# Side-chain replacements in a nanobody against a Deinococcus tetratricopeptide repeat protein

The target is a tetratricopeptide repeat protein from Deinococcus, or possibly one domain of it: MKPSLSAAADALHTAEQAWAAGKPQRARPQLEQALDLLTRLRPSQDRDALLARTHLGLHQLSEQAGQQGRSERHLRWGVSYARTAGDGAVRTYAQEMWNRWQSHSRQ

The starting binder is a 113-residue nanobody: QVQLQESGGGLVQAGGSLRLSCAASGNFSSNNGMGWYRQAPGKEREFVAAILSYGFTDYADSVKGRFTISRDNAKNTVYLQMNSLKPEDTAVYYCASDGRQYWGQGTQVTVSS

Modelled complex:
């Protein structure tokens, strides 16, 4: 599939719908597809916003699966890309997830 | 598709410095974020530093002010400059790209007291 912002956004949307339906294992392949497409695109604020959302989704899935190393890695990538995105809602969401993770990890 | 090779590890006295390199081969793209992780014997692999395509950097609290991550996109290489080394920095250091789970083979850093 040719990488494009729209193709990645479509995969991410499908994953978010599967997550909302309580089907996280159906969400994972779509998140991984979005990640693959996005990392092949040139940097832009729009790409980084989608990367942040994608990584944060993979963080949540990895946390539910008990995959602590993958969970932390995705969270850190998600927070980093949220800082370079031009989207305040994504930045706020990433900060909330970071704060929650920090509370659990410091206990 | 992408292969990562760490180098620059070794034995050094506490307070010393080392510079690690991570050379990427294949169709490595400067579009990717890159990071350094480390694993001490009997411990989980932990985050050390990351650098994004725009040059944004992030560090673990334990290394802030002592370690510096940088990249040379022309050489497809990421560096970790490690200053003021402590025995607790002893570990195998790995580089990794954003995206697919590509890990290098690691380079051993040993800091003696």
């Amino acid at each position: 599939m040719k990488p494009s912002l729209s193709a990645a956004a479509d995969a991410l949307h499908t994953a978010e719908q599967a997550w909302a339906a309580g089907k996280p294992q159906r969400a994972r392949p779509q998140l991984e597809q979005a990640l693959d497409l996005l990392t092949r695109l040139r940097p832009s604020q729009d790409r980084d916003a989608l990367l942040a959302r994608t990584h944060l989704g993979l963080h949540q899935l990895s946390e539910q699966a008990g995959q602590q190393g993958r969970s932390e890695r995705h969270l850190r990538w998600g927070v980093s890309y949220a800082r370079t995105a031009g989207d305040g809602a994504v930045r706020t969401y990433a900060q909330e997830m970071w704060n929650r993770w920090q509370s659990h990890s410091r206990q | 598709q992408v292969q990562l090779q760490e180098s620059g590890g070794g034995l050094v006295q506490a307070g010393g410095s080392l510079r690690l390199s991570c050379a990427a081969s294949g169709n490595f793209s400067s579009n990717n974020g890159m990071g350094w992780y480390r694993q001490a014997p009997g411990k989980e692999r932990e985050f050390v530093a990351a650098i994004l395509s725009y040059g944004f950097t992030d560090y673990a609290d334990s290394v802030k002010g002592r370690f510096t991550i940088s990249r040379d996109n022309a050489k497809n290489t990421v560096y970790l400059q490690m200053n003021s080394l402590k025995p607790e920095d002893t570990a195998v250091y790995y580089c990794a790209s954003d995206g697919r789970q590509y890990w290098g083979q690691g380079t051993q850093v040993t800091v003696s007291s």

The site is largely helical, with a loop at target residues 41 to 44. Initially, binder L52 and D98 rest on target W77 and Y81, binder N31 and Y54 meet target P43, and the framework covers target R73 and R76. Numbering is sequential along each chain, not an antibody scheme.

All structures and binding outcomes here are predicted rather than measured. Each variant is built from and compared with the template, the best design so far.

## The surface around target W77 and Y81

The first variant replaces G with E at position 33, together with L to M at 52, D to Y at 58 and R to W at 100. Predicted affinity is reduced. The change removes binder R100's salt bridge to target D36 and adds a charge beside target W77 and Y81, but no reliable pose emerges to show what matters.

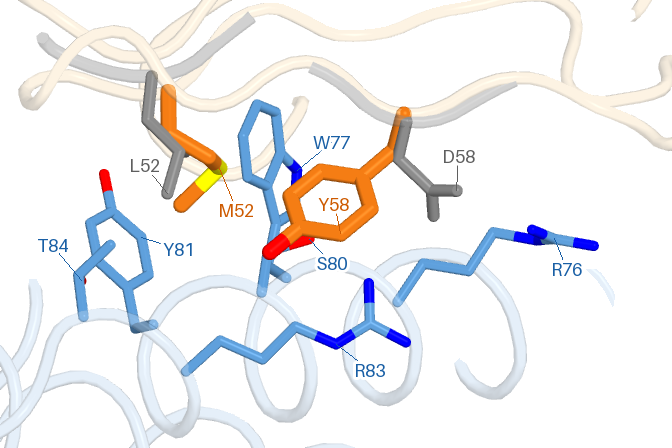
D to Y at 58 and L to M at 52, overlaid on the template pose near target R76, W77 and Y81, with old side chains gray, new ones orange and target residues blue. In every panel, a dashed line is a polar contact in that particular model; the description keeps to bonds found in a majority of the models.

For N to Q at position 32 with D to W at 98, the computed outlook is negative. Binder D98 lies against target W77 and Y81 and hydrogen-bonds to the latter. Tryptophan probably cannot reproduce that arrangement, although its placement is uncertain.

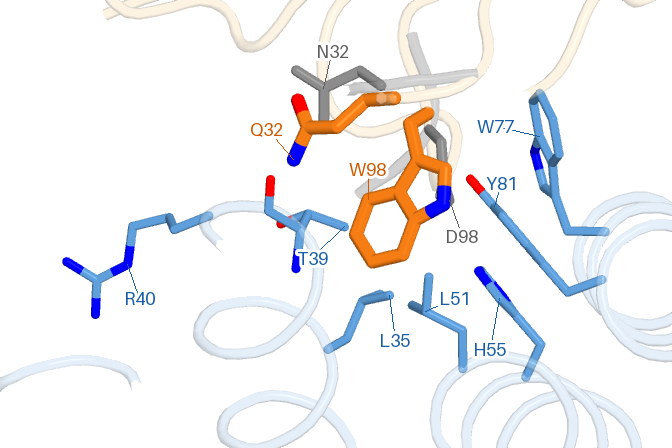
D to W at 98 and N to Q at 32, overlaid on the template pose near target T39, W77 and Y81.

N to S at position 32 with D to F at 98 leaves a weaker predicted binder. The pose is again unresolved, but phenylalanine's side chain cannot hydrogen-bond to target Y81, suggesting that aromatic packing is no substitute.

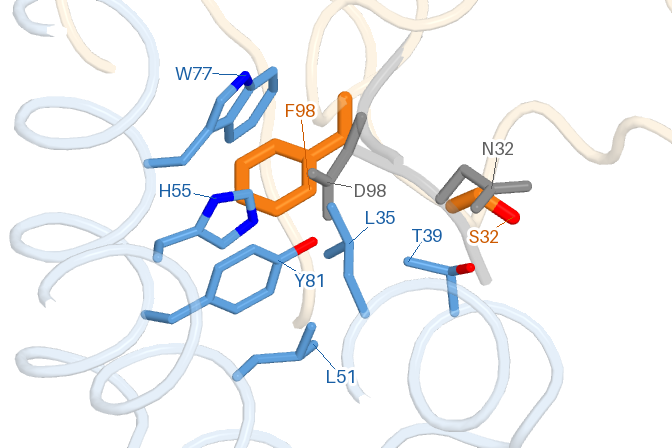
D to F at 98 and N to S at 32, overlaid on the template pose near target T39, H55 and Y81.

Carrying L to I at position 52, the nanobody is expected to bind far more strongly, and becomes the template. Isoleucine keeps leucine's contacts with target W77, S80 and Y81 and adds T84. Binder S53 gains hydrogen bonds to target R47 and D48, and binder N31 to the target R40 backbone, while binder F56 leaves target R83. Branching nearer the backbone may seat CDR2 better.

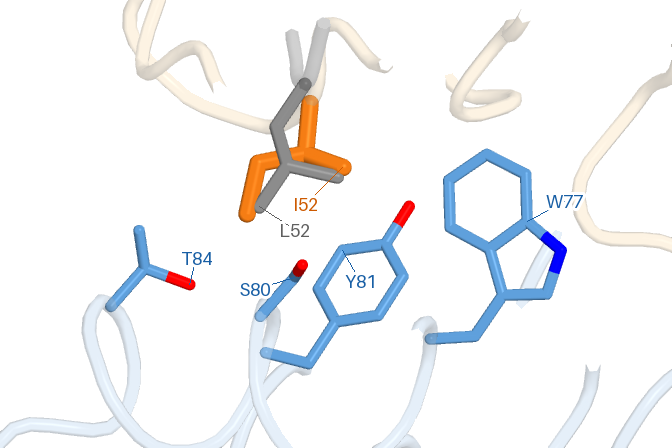
L to I at 52, beside target W77, S80, Y81 and T84.

D to E at position 58 with D to L at 98 is modelled as strongly affinity-reducing. Binder D58 only grazes the target, so losing D98's hydrogen bond to target Y81 seems the likelier cause, though there is no dependable pose to check.

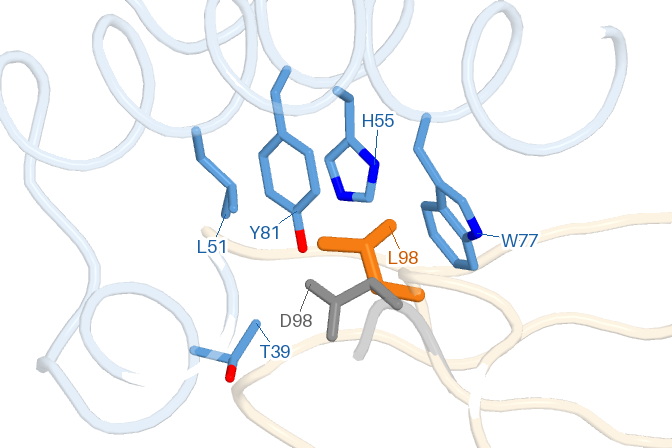
D to L at 98, overlaid on the template pose near target H55, W77 and Y81.

## CDR1, CDR2 and the target loop

In silico, N to W at position 32 with T to Y at 57 should lower affinity sharply. In the template, binder N32 brushes target T39 and Y81, and the binder T57 backbone hydrogen-bonds to target R83. The variant cannot be placed confidently; the large rings may be hard to accommodate.

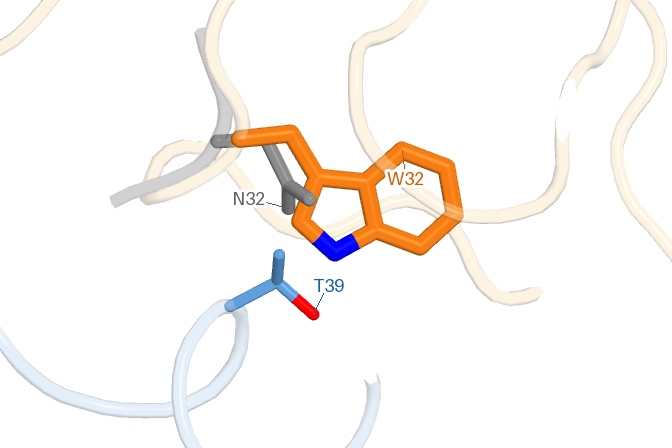
N to W at 32, beside target T39.

After S to P at position 29 and S to D at 53, predicted affinity falls. Binder P29 remains peripheral. Binder S53 hydrogen-bonds to both target R47 and D48, whereas aspartate forms a salt bridge with the first but sits near the negative charge of the second. A neutral hydroxyl appears better suited to this mixed pair.

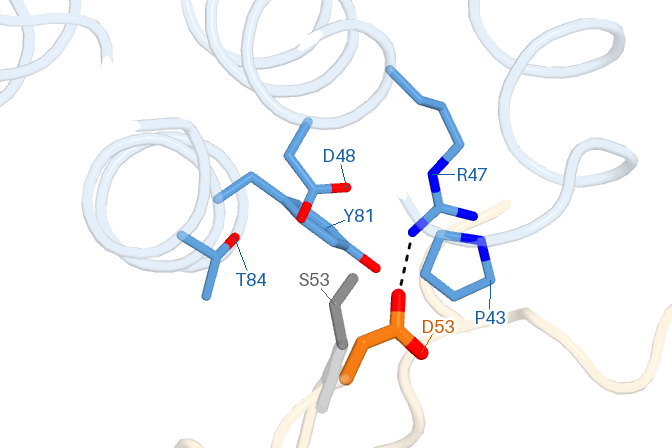
S to D at 53, beside target P43, R47 and D48.

For Y to H at position 54, the modelled outlook is unfavorable. Histidine gains a hydrogen bond to target D48 but gives up tyrosine's packing on target P43 and its bond to the S44 backbone. Binder S53 also loses its bond to target D48, so the new contact may merely displace an existing one.

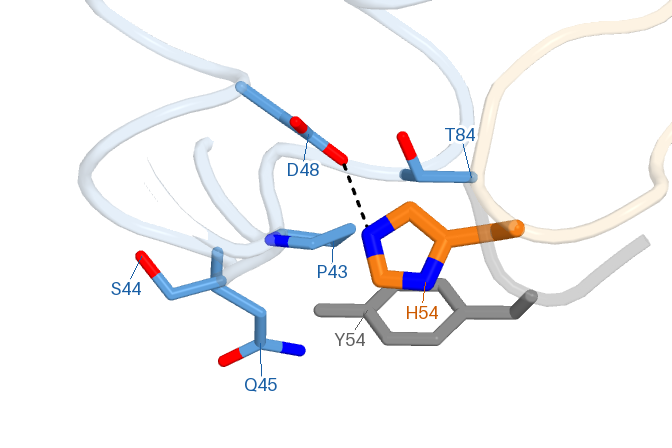
Y to H at 54, beside target P43, S44, D48 and T84.

Combining N to E at position 32, G to S at 33, I to P at 52 and Y to L at 54 leaves a far weaker predicted binder. No trustworthy pose results. Proline may distort CDR2 where isoleucine meets the target helix, and leucine cannot hydrogen-bond to target S44 as tyrosine does, but neither effect is isolated.

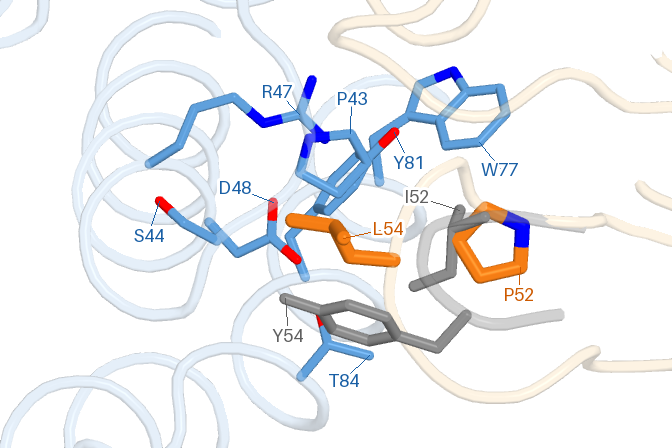
Y to L at 54 and I to P at 52, overlaid on the template pose near target P43, W77 and Y81.

Carrying Y to G at position 54 and F to Y at 56, the nanobody is expected to bind about as well as the template, which is retained. Glycine abandons target P43, S44 and T84, while binder residue 56 moves from target T84 to S80 and R83, hydrogen-bonding to the arginine. This, and a new salt bridge from binder D58 to target R76, may offset the loss.

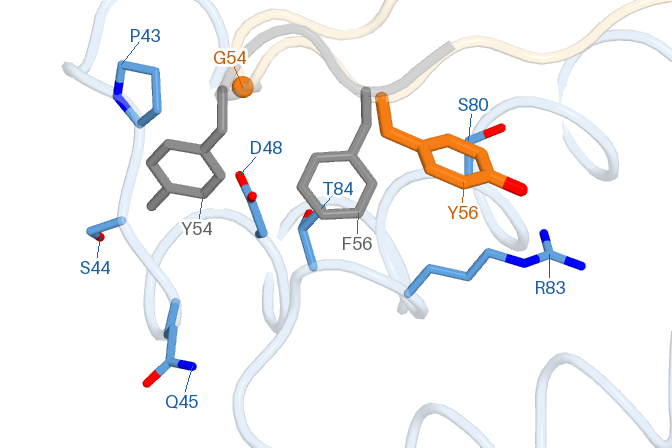
F to Y at 56 and Y to G at 54, beside target P43, S80, R83 and T84.

## CDR2 and CDR3 on the target helices

I to F at position 52 is modelled as strongly affinity-reducing. The ring still contacts target W77, S80 and Y81 but loses T84, and binder N31 and S53 shed contacts with target R40, L41 and P43. Its bulk plausibly shifts the nanobody away from the target loop.

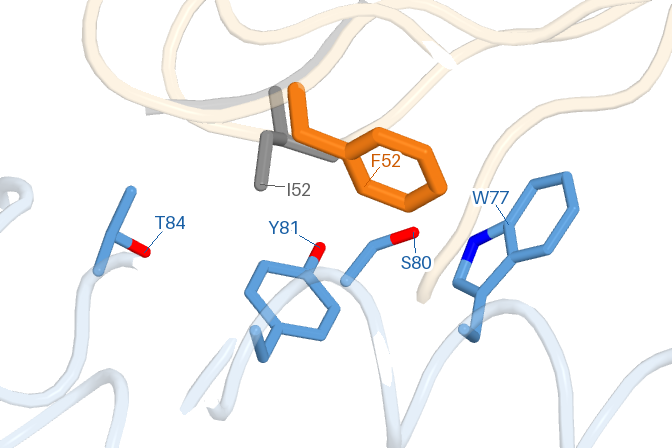
I to F at 52, beside target W77, S80, Y81 and T84.

In silico, I to V at position 52, D to S at 98, G to K at 99 and R to P at 100 should together lower affinity. Binder K99 gains a salt bridge to target D36, and binder P100 engages target R73 and H74. These gains apparently fail to repay the losses, which include residue 98's hydrogen bond to target Y81 and residue 52's contact with target T84.

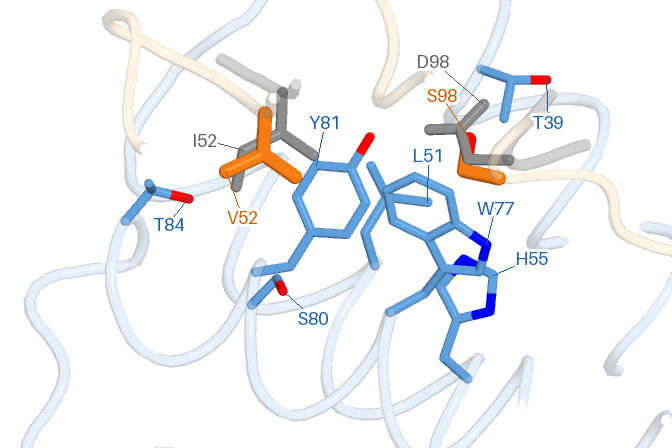
D to S at 98 and I to V at 52, beside target H55, W77, Y81 and T84.

After F to Y at position 56 and G to S at 99, predicted affinity improves, and both replacements enter the template. Either ring rests on target T84, and serine, like glycine, only skims target T39. The contacts do not explain the gain.

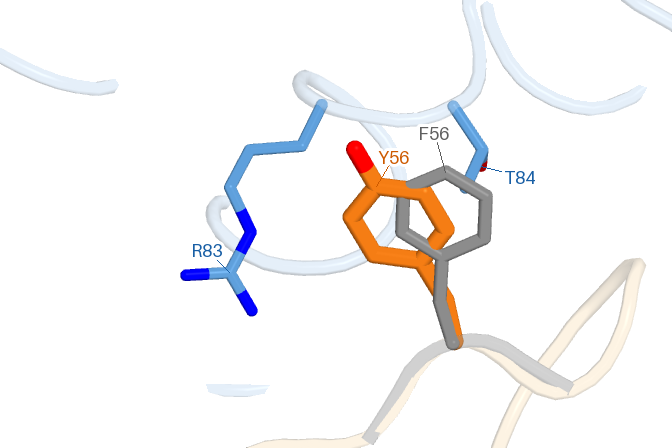
F to Y at 56, beside target R83 and T84.

## Contacts across the three CDRs

For N to D at position 31, G to Y at 35, Y to N at 56 and S to G at 97, the computed outlook is strongly negative. Aspartate lacks the amide with which binder N31 presumably bonds to the target L41 backbone, and tyrosine at 35 may crowd target W77. Without a reliable pose, both explanations are tentative.

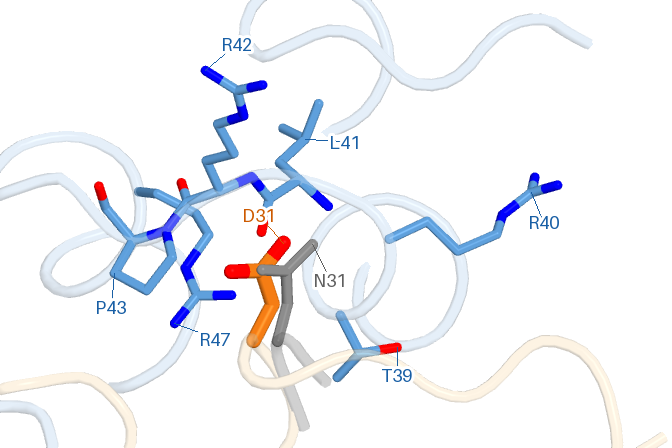
N to D at 31, overlaid on the template pose near target R40, L41, P43 and R47.

Combining T to I at position 57, S to D at 97, D to N at 98 and S to N at 99 leaves a much weaker predicted binder. Its placement is uncertain. Of the residues replaced, only D98 makes substantial contact, with target W77 and Y81, hinting that even an amide may not substitute for its carboxylate.

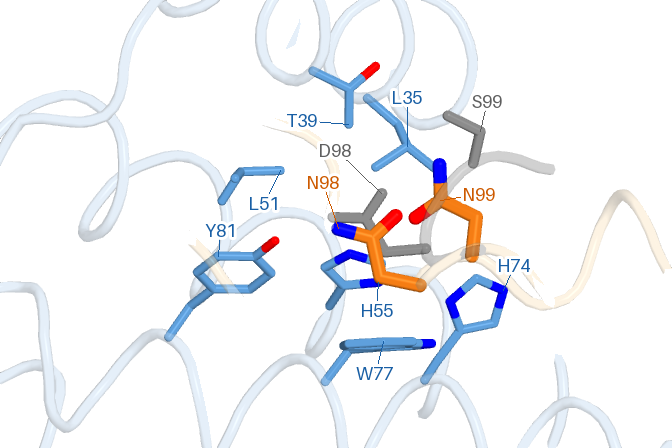
D to N at 98 and S to N at 99, overlaid on the template pose near target T39, H55, W77 and Y81.

Carrying N to S at position 32, I to V at 52, Y to F at 54 and R to T at 100, the nanobody is expected to bind more strongly, and becomes the template. Binder V52 keeps target W77, S80 and Y81 but not T84, while binder F54 trades its hydrogen bond to target S44 for packing. Binder S32 and T100 make little contact. Elsewhere, binder D98 gains a side-chain hydrogen bond to target H55, and the binder Q101 backbone bonds to target R73. No single replacement can be credited.

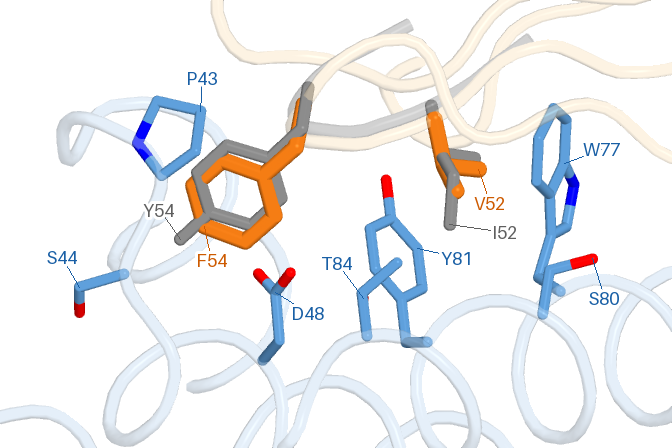
Y to F at 54 and I to V at 52, beside target P43, S44, W77 and Y81.

## The assembled interface

This last variant is the best overall, with far better predicted binding than the start: QVQLQESGGGLVQAGGSLRLSCAASGNFSSNSGMGWYRQAPGKEREFVAAIVSFGYTDYADSVKGRFTISRDNAKNTVYLQMNSLKPEDTAVYYCASDSTQYWGQGTQVTVSS

It differs from the starting nanobody in carrying S32, V52, F54, Y56, S99 and T100.

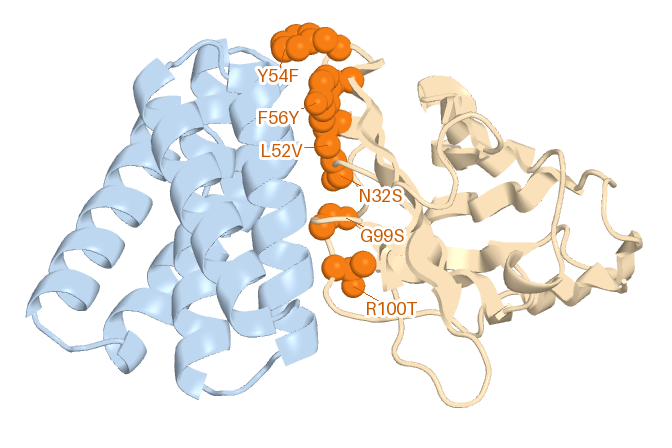
The final complex, with the target pale blue, the binder pale orange and side chains that differ from the start as orange spheres.

The predictions favor a compact, β-branched hydrophobic residue at binder position 52, against target W77, S80 and Y81. Isoleucine has direct support, while valine succeeds only alongside other replacements. They also favor binder D98, hydrogen-bonded to target Y81 and H55: every variant replacing it fares worse, although none replaces it alone.

Around the target loop, the favored binder has N31 bonding to the target backbone, a neutral S53 bridging target R47 and D48, and F or Y at 54 over target P43, though that ring's loss can apparently be compensated. Binder Y56 covers target R83 and T84, and framework aromatics lie on target R73 and R76. The predictions argue against phenylalanine at 52, histidine at 54 and, less directly, a negative charge at 53 or a hydrophobic side chain at 98.